A nanobody against an Rrf2 family transcriptional regulator

A tyrosine near the end of the target's chain offers a binder both a ring to lean on and a hydroxyl to hydrogen-bond with. It belongs to an Rrf2 family transcriptional regulator from Pseudobdellovibrionaceae, addressed here by a nanobody. All structures and outcomes below are computed, with nothing measured in a laboratory.

Target sequence: MNKLNKKVEYALMALKHFSEGDDTTVSAKDIAEATHSPAEVTARVLQTLSSHGILKAEYGLHGGYRLAKDLSKVSVYELMNIVDGSTDLAKCLSDKECDLLKNCTIVTPVENLNKKVQDFYKSISIEEVFNV

Starting nanobody: QVQLVETGGGLVQPGGSLRLSCAASGFTSGLSLMGWARQVPGKGLEWVSYIGSKGHADYQDSVKGRFTISRDNAKSTVYLQMNSLKPEDTAVYYCATLEVDLFEGWERLSWGQGTQVTVSS

Predicted starting complex, target first:
């Protein structure tokens, strides 16, 4: 079992919270509390999502964030790139699972598997993740 | 713990057919990729075909048109129908699964024990 980047998990929990609301502005503090997530990491994740147009920042007395994009138009792959900066799953697979198979000495099978995993994530929208 | 049980390998003449099956137990996520890789004698491991939980399939070029992958999500089982078999298809075929839970933040790659397919006169 390989752990995914926690920023992806925090982003998904935050986006799920926004998707369940009625197009309301929510502060970073309230998101972090609702999702039981670290305040500093949550704030950075929300800023990143806003800078990529997934959220819109709202300033002033009731400042915070709201959804700015249709989540059916955002793929899992796209989200991972936005918050992680790297989606190379093949490193984890080649470092551990190939050793267990003994004859994984050729890099090409691992690269092909990684490409298929990336294609799989590209085919799944954030909206679909919430409805699984 | 995911467990993979492969069946359907064997000896077959060129031009023949085999159907591989792989039953998975212990799946806990609705997001998965299931498929087959093979180890050709004297070579490393190469992918053959994969199918996503929504049924999108992909194939290595050398098997397109001859092999068909399918899955039964209710049985957590993936199948590989291999037609027009060639001596070059001789290999140990391994079932592989990638299970993903994005909210719990993990992915899990699992492999079967392998089943021998031999294509020979």
């Amino acid at each position: 079992m390989n752990k995914l980047n926690k920023k992806v998990e925090y982003a998904l929990m935050a986006l799920k919270h926004f998707s369940e609301g009625d197009d309301t502005t929510v502060s970073a503090k309230d998101i972090a509390e609702a999702t039981h997530s670290p305040a500093e990491v949550t704030a950075r994740v929300l800023q990143t999502l806003s800078s990529h147009g997934i959220l819109k920042a709202e300033y002033g007395l009731h400042g915070g964030y709201r959804l700015a994009k249709d989540l059916s138009k955002v793929s899992v792959y796209e989200l991972m790139n936005i918050v992680d900066g790297s989606t190379d799953l093949a490193k984890c697979l080649s470092d551990k699972e190939c050793d267990l198979l003994k004859n994984c000495t050729i890099v090409t099978p691992v690269e092909n598997l990684n490409k298929k995993v990336q294609d799989f994530y590209k085919s799944i929208s954030i909206e679909e993740v919430f409805n699984v | 713990q995911v467990q993979l049980v492969e069946t359907g390998g064997g000896l077959v003449q060129p031009g023949g057919s085999l159907r591989l099956s792989c039953a998975a137990s212990g799946f806990t996520s609705g997001l998965s990729l299931m498929g087959w890789a093979r180890q050709v004698p004297g070579k490393g491991l190469e992918w053959v075909s994969y199918i996503g939980s929504k049924g999108h399939a992909d194939y290595q070029d050398s098997v397109k048109g001859r092999f068909t992958i399918s899955r039964d999500n209710a049985k957590s089982t993936v199948y590989l129908q291999m037609n027009s078999l060639k001596p070059e298809d001789t290999a140990v075929y391994y079932c592989a699964t990638l299970e993903v839970d994005l909210f719990e933040g993990w992915e899990r790659l699992s492999w079967g024990q392998g089943t021998q397919v031999t294509v020979s006169s």

Numbering is sequential along each chain, with no antibody scheme. The nanobody's CDR3 reaches that tyrosine, Tyr121, along with nearby helices and the target's N-terminus. Each step modifies the incumbent, the best design so far.

The variant with Ser32 to Thr and Glu104 to Arg shows better predicted binding and becomes the incumbent. In CDR1, position 32 only grazes target Phe120, before and after. In CDR3, Arg104 may relieve repulsion from target Glu9, but the contact stays faint and neither substitution is tested alone.

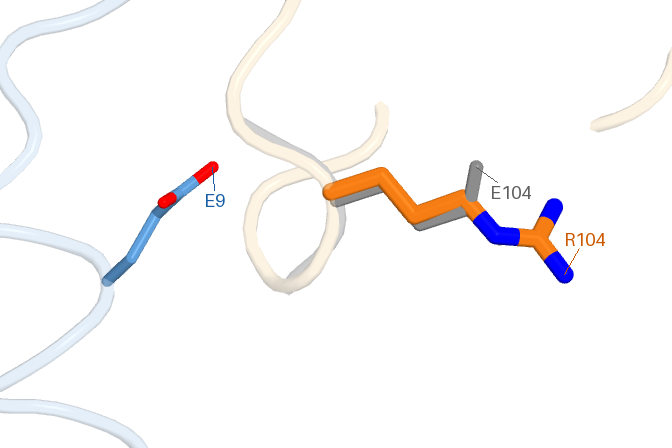
Glu104 to Arg beside target Glu9, with the old side chain gray, the new one orange and target residues blue. Each close-up shows one of several predicted models, with close polar atoms joined by dashes; the text goes by what most predictions agree on, which may be fewer bonds.

From what the model says, Leu33 to Asp with Phe103 to Lys likely diminishes binding greatly, leaving no reliable pose. Leu33 in CDR1 rested on target Phe120, and Phe103 in CDR3 lay among target Leu12, Met13, Lys16, Val129 and Phe130. Burying charge on either largely oily surface is probably costly.

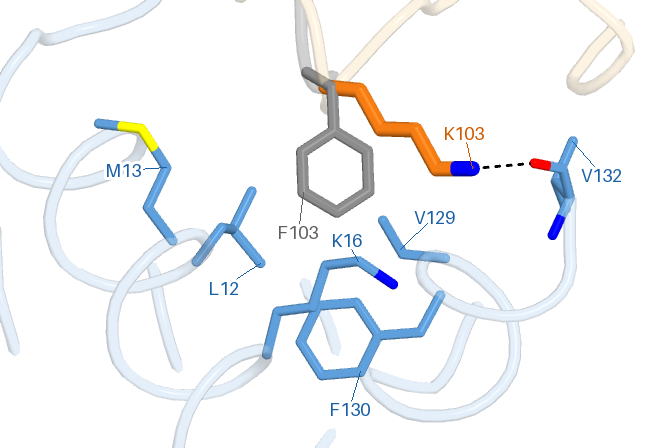
Phe103 to Lys among target Leu12, Met13, Lys16, Val129 and Phe130.

The Tyr50 to Arg variant seems, in prediction, to bind far less strongly than the incumbent and cannot be placed with confidence. The CDR2 ring lay against target Lys116, whose positive charge would plausibly repel an arginine.

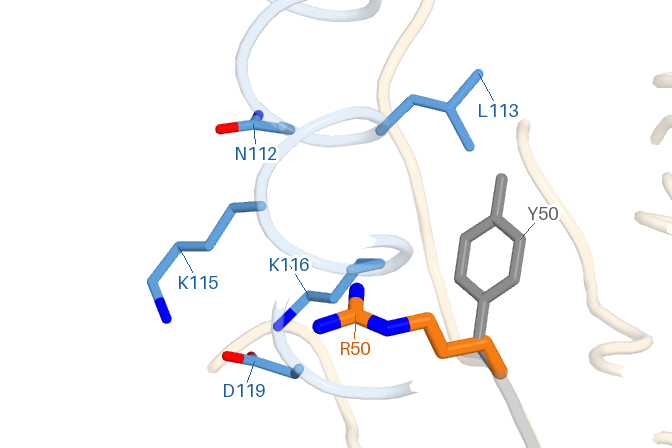
Tyr50 to Arg, overlaid on the earlier pose, near target Leu113, Lys116 and Asp119.

When Leu102 to Gly and Gly105 to Ala enter CDR3, predicted affinity falls steeply and the pose becomes uncertain. Leu102 nestled against target Leu12, Val76 and Val129, while Gly105 made a backbone hydrogen bond with target Leu4. Emptying the hydrophobic pocket is the likelier cause, though the effects are not separated.

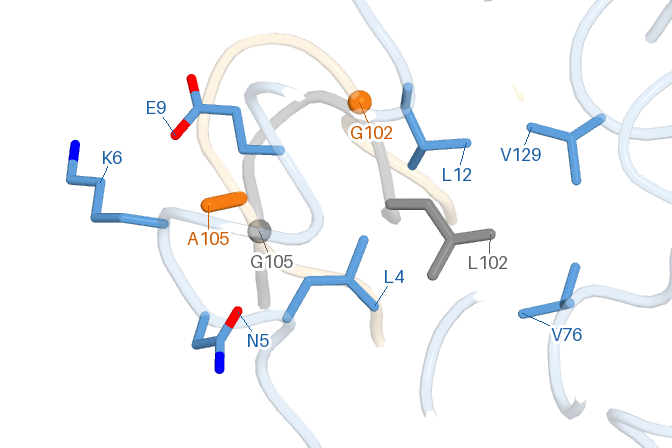
Leu102 to Gly and Gly105 to Ala, with target Leu4, Leu12, Val76 and Val129.

The variant with Glu107 to Gln and Leu109 to Phe, both in CDR3, shows better computed binding and takes over as incumbent. Gln107 keeps hydrogen bonds to target Tyr121 and the Asn2 backbone, and adds one to the Leu89 backbone, perhaps because an amide can donate where a carboxylate cannot. Phe109 trades target Leu113 for Leu93 and Val117, while binder Leu98 gains target Phe120. Either substitution could account for the gain.

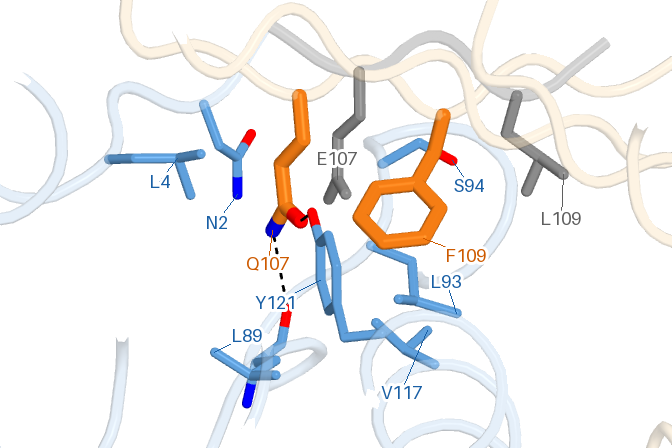
Glu107 to Gln and Leu109 to Phe, with target Asn2, Leu89, Leu93, Val117 and Tyr121.

According to the model, Tyr50 to Phe with Gln107 to Lys likely diminishes binding, and the pair is dropped. Phe50 shifts from target Lys116 to Leu113. Lys107 keeps the backbone bond with target Asn2 but loses those to Leu89 and Tyr121, which suggests that the amide fits better, although the missing hydroxyl at 50 may also matter.

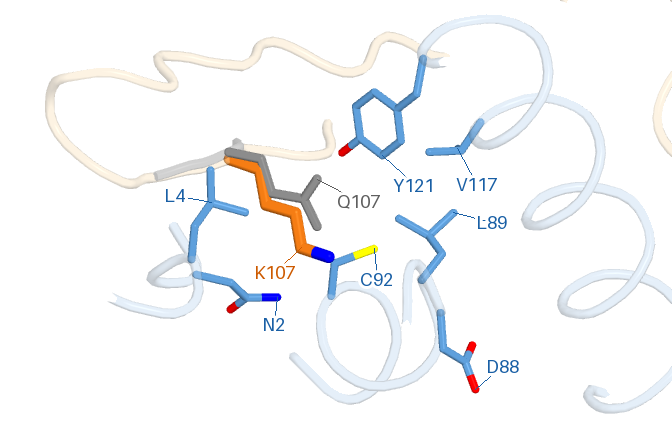
Gln107 to Lys near target Asn2, Leu4, Leu89 and Tyr121.

The Arg108 to Glu variant appears in the model to bind about as strongly as the incumbent, which stays. Both CDR3 side chains lie against target Met1, so the sign of the charge seems unimportant here.

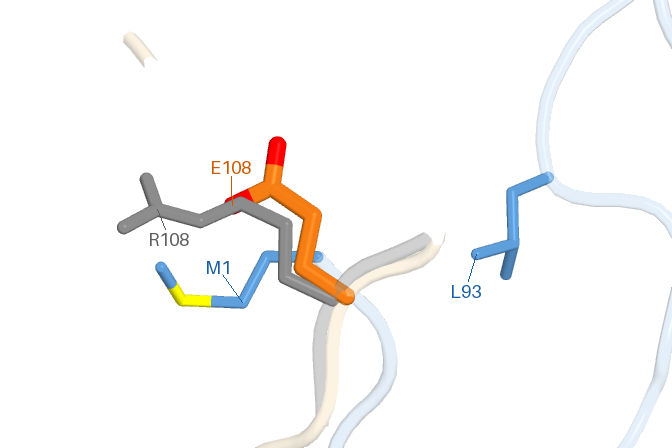
Arg108 to Glu beside target Met1 and Leu93.

With Leu33 to Ile and Phe109 to Tyr in the binder, predicted affinity falls sharply. Ile33 still meets target Phe120. Tyr109 hydrogen-bonds to the backbone of target Leu89 and Ala90 but leaves Leu93 and Val117 for Ala90 and Leu113, and binder Leu98 and Lys54 lose packing contacts. The new bonds may not repay the displaced ring, though Ile33 could share the blame.

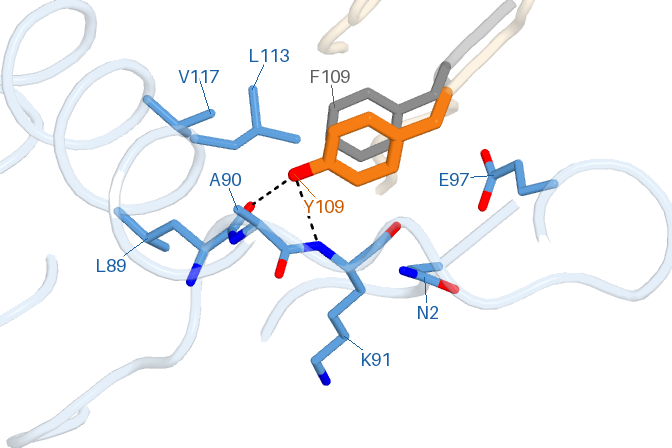
Phe109 to Tyr among target Leu89, Ala90, Leu113 and Val117.

The variant with Leu31 to Thr and Gly105 to Val shows much poorer predicted binding, without a trustworthy pose. Leu31 in CDR1 touched target Val132, and threonine offers less hydrophobic surface. A branched valine may also crowd the backbone pairing with target Leu4.

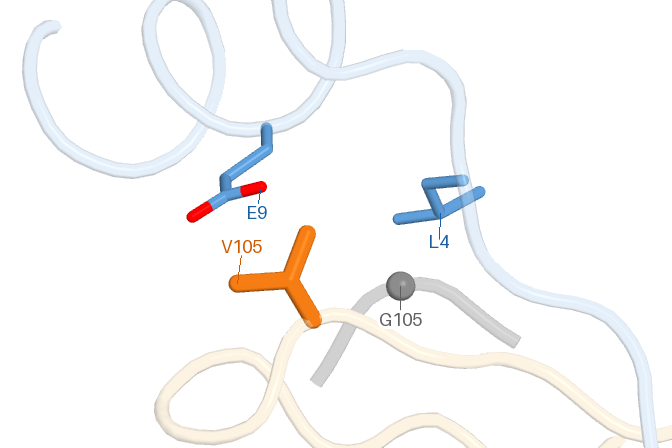
Gly105 to Val beside target Leu4 and Glu9.

By the model's account, Gly105 to Ser likely enhances binding, and it joins the incumbent. Serine preserves the backbone bond with target Leu4, settles against Leu4 and Lys6, and hydrogen-bonds to Glu9. Since this substitution stands alone, the gain is its own, probably because a small polar group fits and finds a partner.

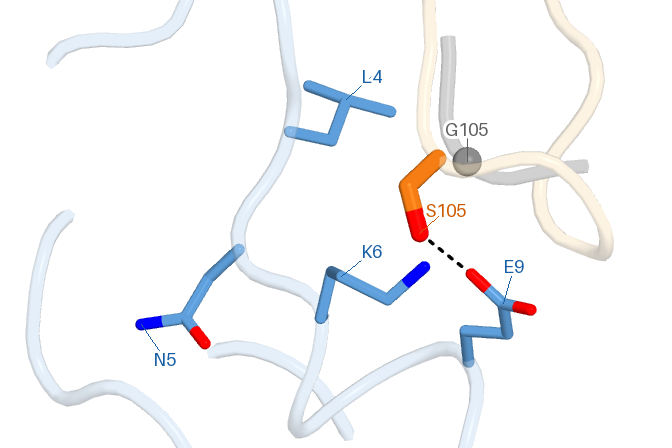
Gly105 to Ser with target Leu4, Lys6 and Glu9.

The variant with Leu31 to Asn and Phe103 to Leu is predicted to bind far less strongly than the incumbent. Asn31 merely brushes target Phe120, Ile124 and Val132, which leucine covered. Leu103 keeps target Leu12 and Val129 but loses Met13 and Phe130. A salt bridge gained between binder Asp58 and target Lys116 apparently cannot offset the thinner packing.

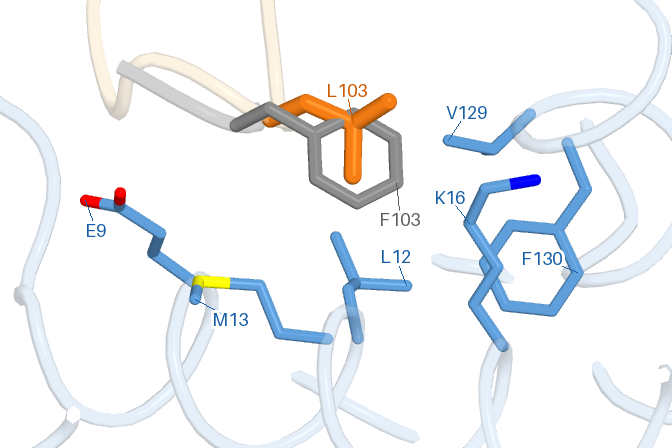
Phe103 to Leu among target Leu12, Met13, Val129 and Phe130.

When Ser105 to Gly and Trp106 to Tyr go into CDR3, computed affinity drops a long way. Glycine gives up serine's side-chain contacts, including the bond to target Glu9, which presumably explains part of the loss. Tyr106 still meets target Met1 and adds Lys3, leaving its own share unclear.

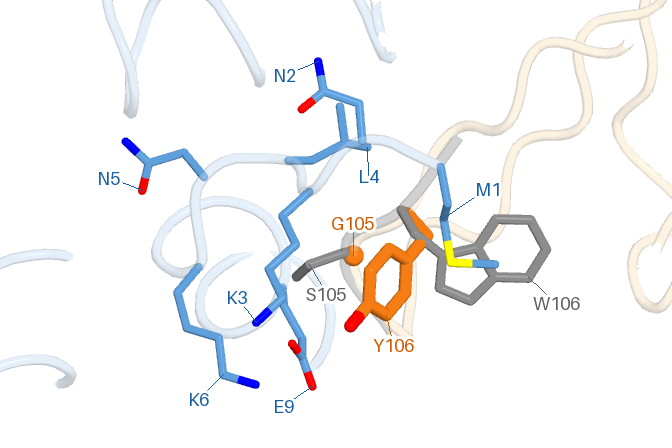
Ser105 to Gly and Trp106 to Tyr along target Met1 to Lys6, with Glu9.

The Leu102 to Phe variant shows essentially unchanged predicted binding, so leucine stays. The ring retains target Leu12, Val76 and Val129 and also reaches Leu4 and Tyr121, while binder Trp47 loses target Leu113. The pocket seems to accept extra bulk without rewarding it.

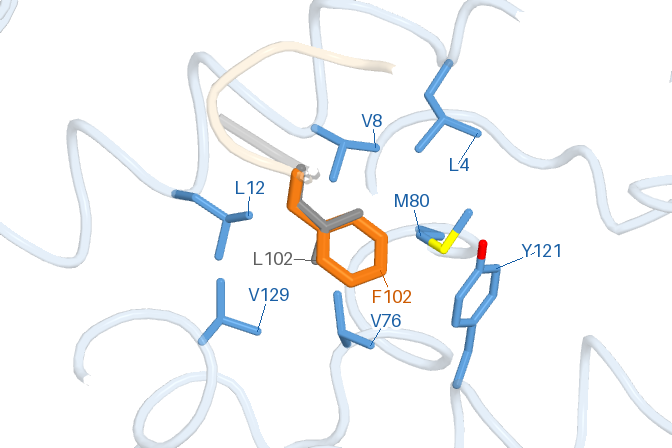
Leu102 to Phe among target Leu4, Leu12, Val76, Tyr121 and Val129.

The model suggests that Gly52 to Val with Leu98 to Lys greatly diminishes binding, and it finds no dependable pose. Gly52 in CDR2 only skimmed target Phe120, while Leu98 in CDR3 pressed on Val117 and Phe120. Charge on that nonpolar face, or crowding by valine, could be responsible.

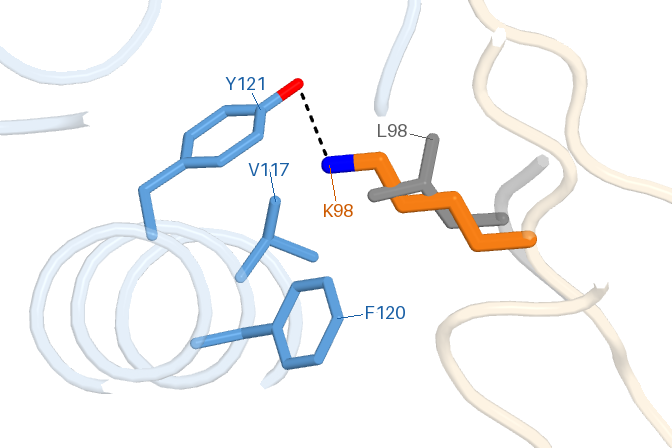
Leu98 to Lys beside target Val117, Phe120 and Tyr121.

The variant with Arg108 to Val and Phe109 to Arg seems, as modelled, to bind far less strongly than the incumbent, with its placement unresolved. Arg108 lay on target Met1, and Phe109 on Ala90, Leu93 and Val117. Because position 108 tolerated charge reversal, arginine in the ring's hydrophobic seat is the stronger suspect.

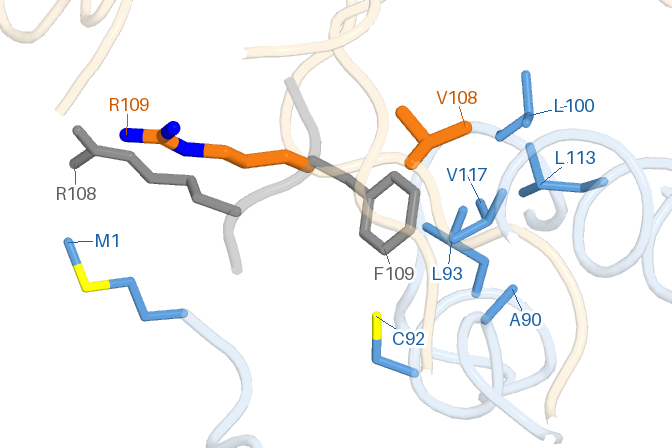
Arg108 to Val and Phe109 to Arg, overlaid on the earlier pose, near target Met1, Ala90, Leu93 and Val117.

The best design overall carries Thr32, Arg104, Ser105, Gln107 and Phe109. It is predicted to bind far better than the starting nanobody, through a confidently modelled interface.

Final nanobody: QVQLVETGGGLVQPGGSLRLSCAASGFTSGLTLMGWARQVPGKGLEWVSYIGSKGHADYQDSVKGRFTISRDNAKSTVYLQMNSLKPEDTAVYYCATLEVDLFRSWQRFSWGQGTQVTVSS

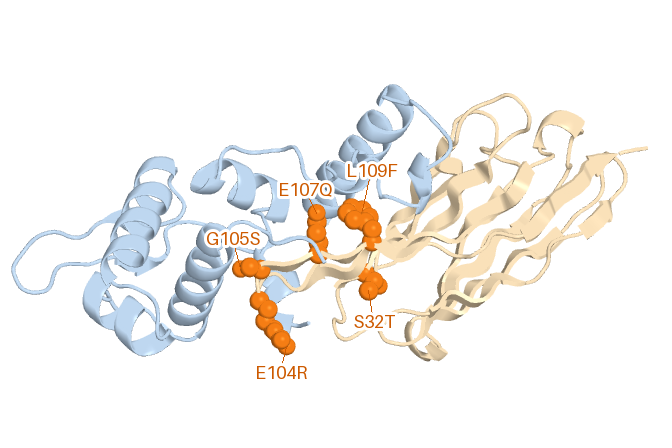
The whole final complex, with the target pale blue, the binder pale orange and side chains that differ from the start as orange spheres.

The predictions favor hydrophobic cover on this target's helices: binder leucines at 31, 33 and 98 around target Phe120, leucine or phenylalanine at 102 over target Val76, and phenylalanines at 103 and 109 against target Phe130 and Val117, respectively. They also favor well-placed polar groups, with Ser105 meeting target Glu9, Gln107 linking target Leu89 and Tyr121, and Tyr50 lying along target Lys116. Position 108 accepts either charge. They disfavor arginine at 50 and, on the evidence of paired substitutions, charge in the hydrophobic seats, smaller side chains at 31, 102 or 103, and a hydroxyl on the ring at 109.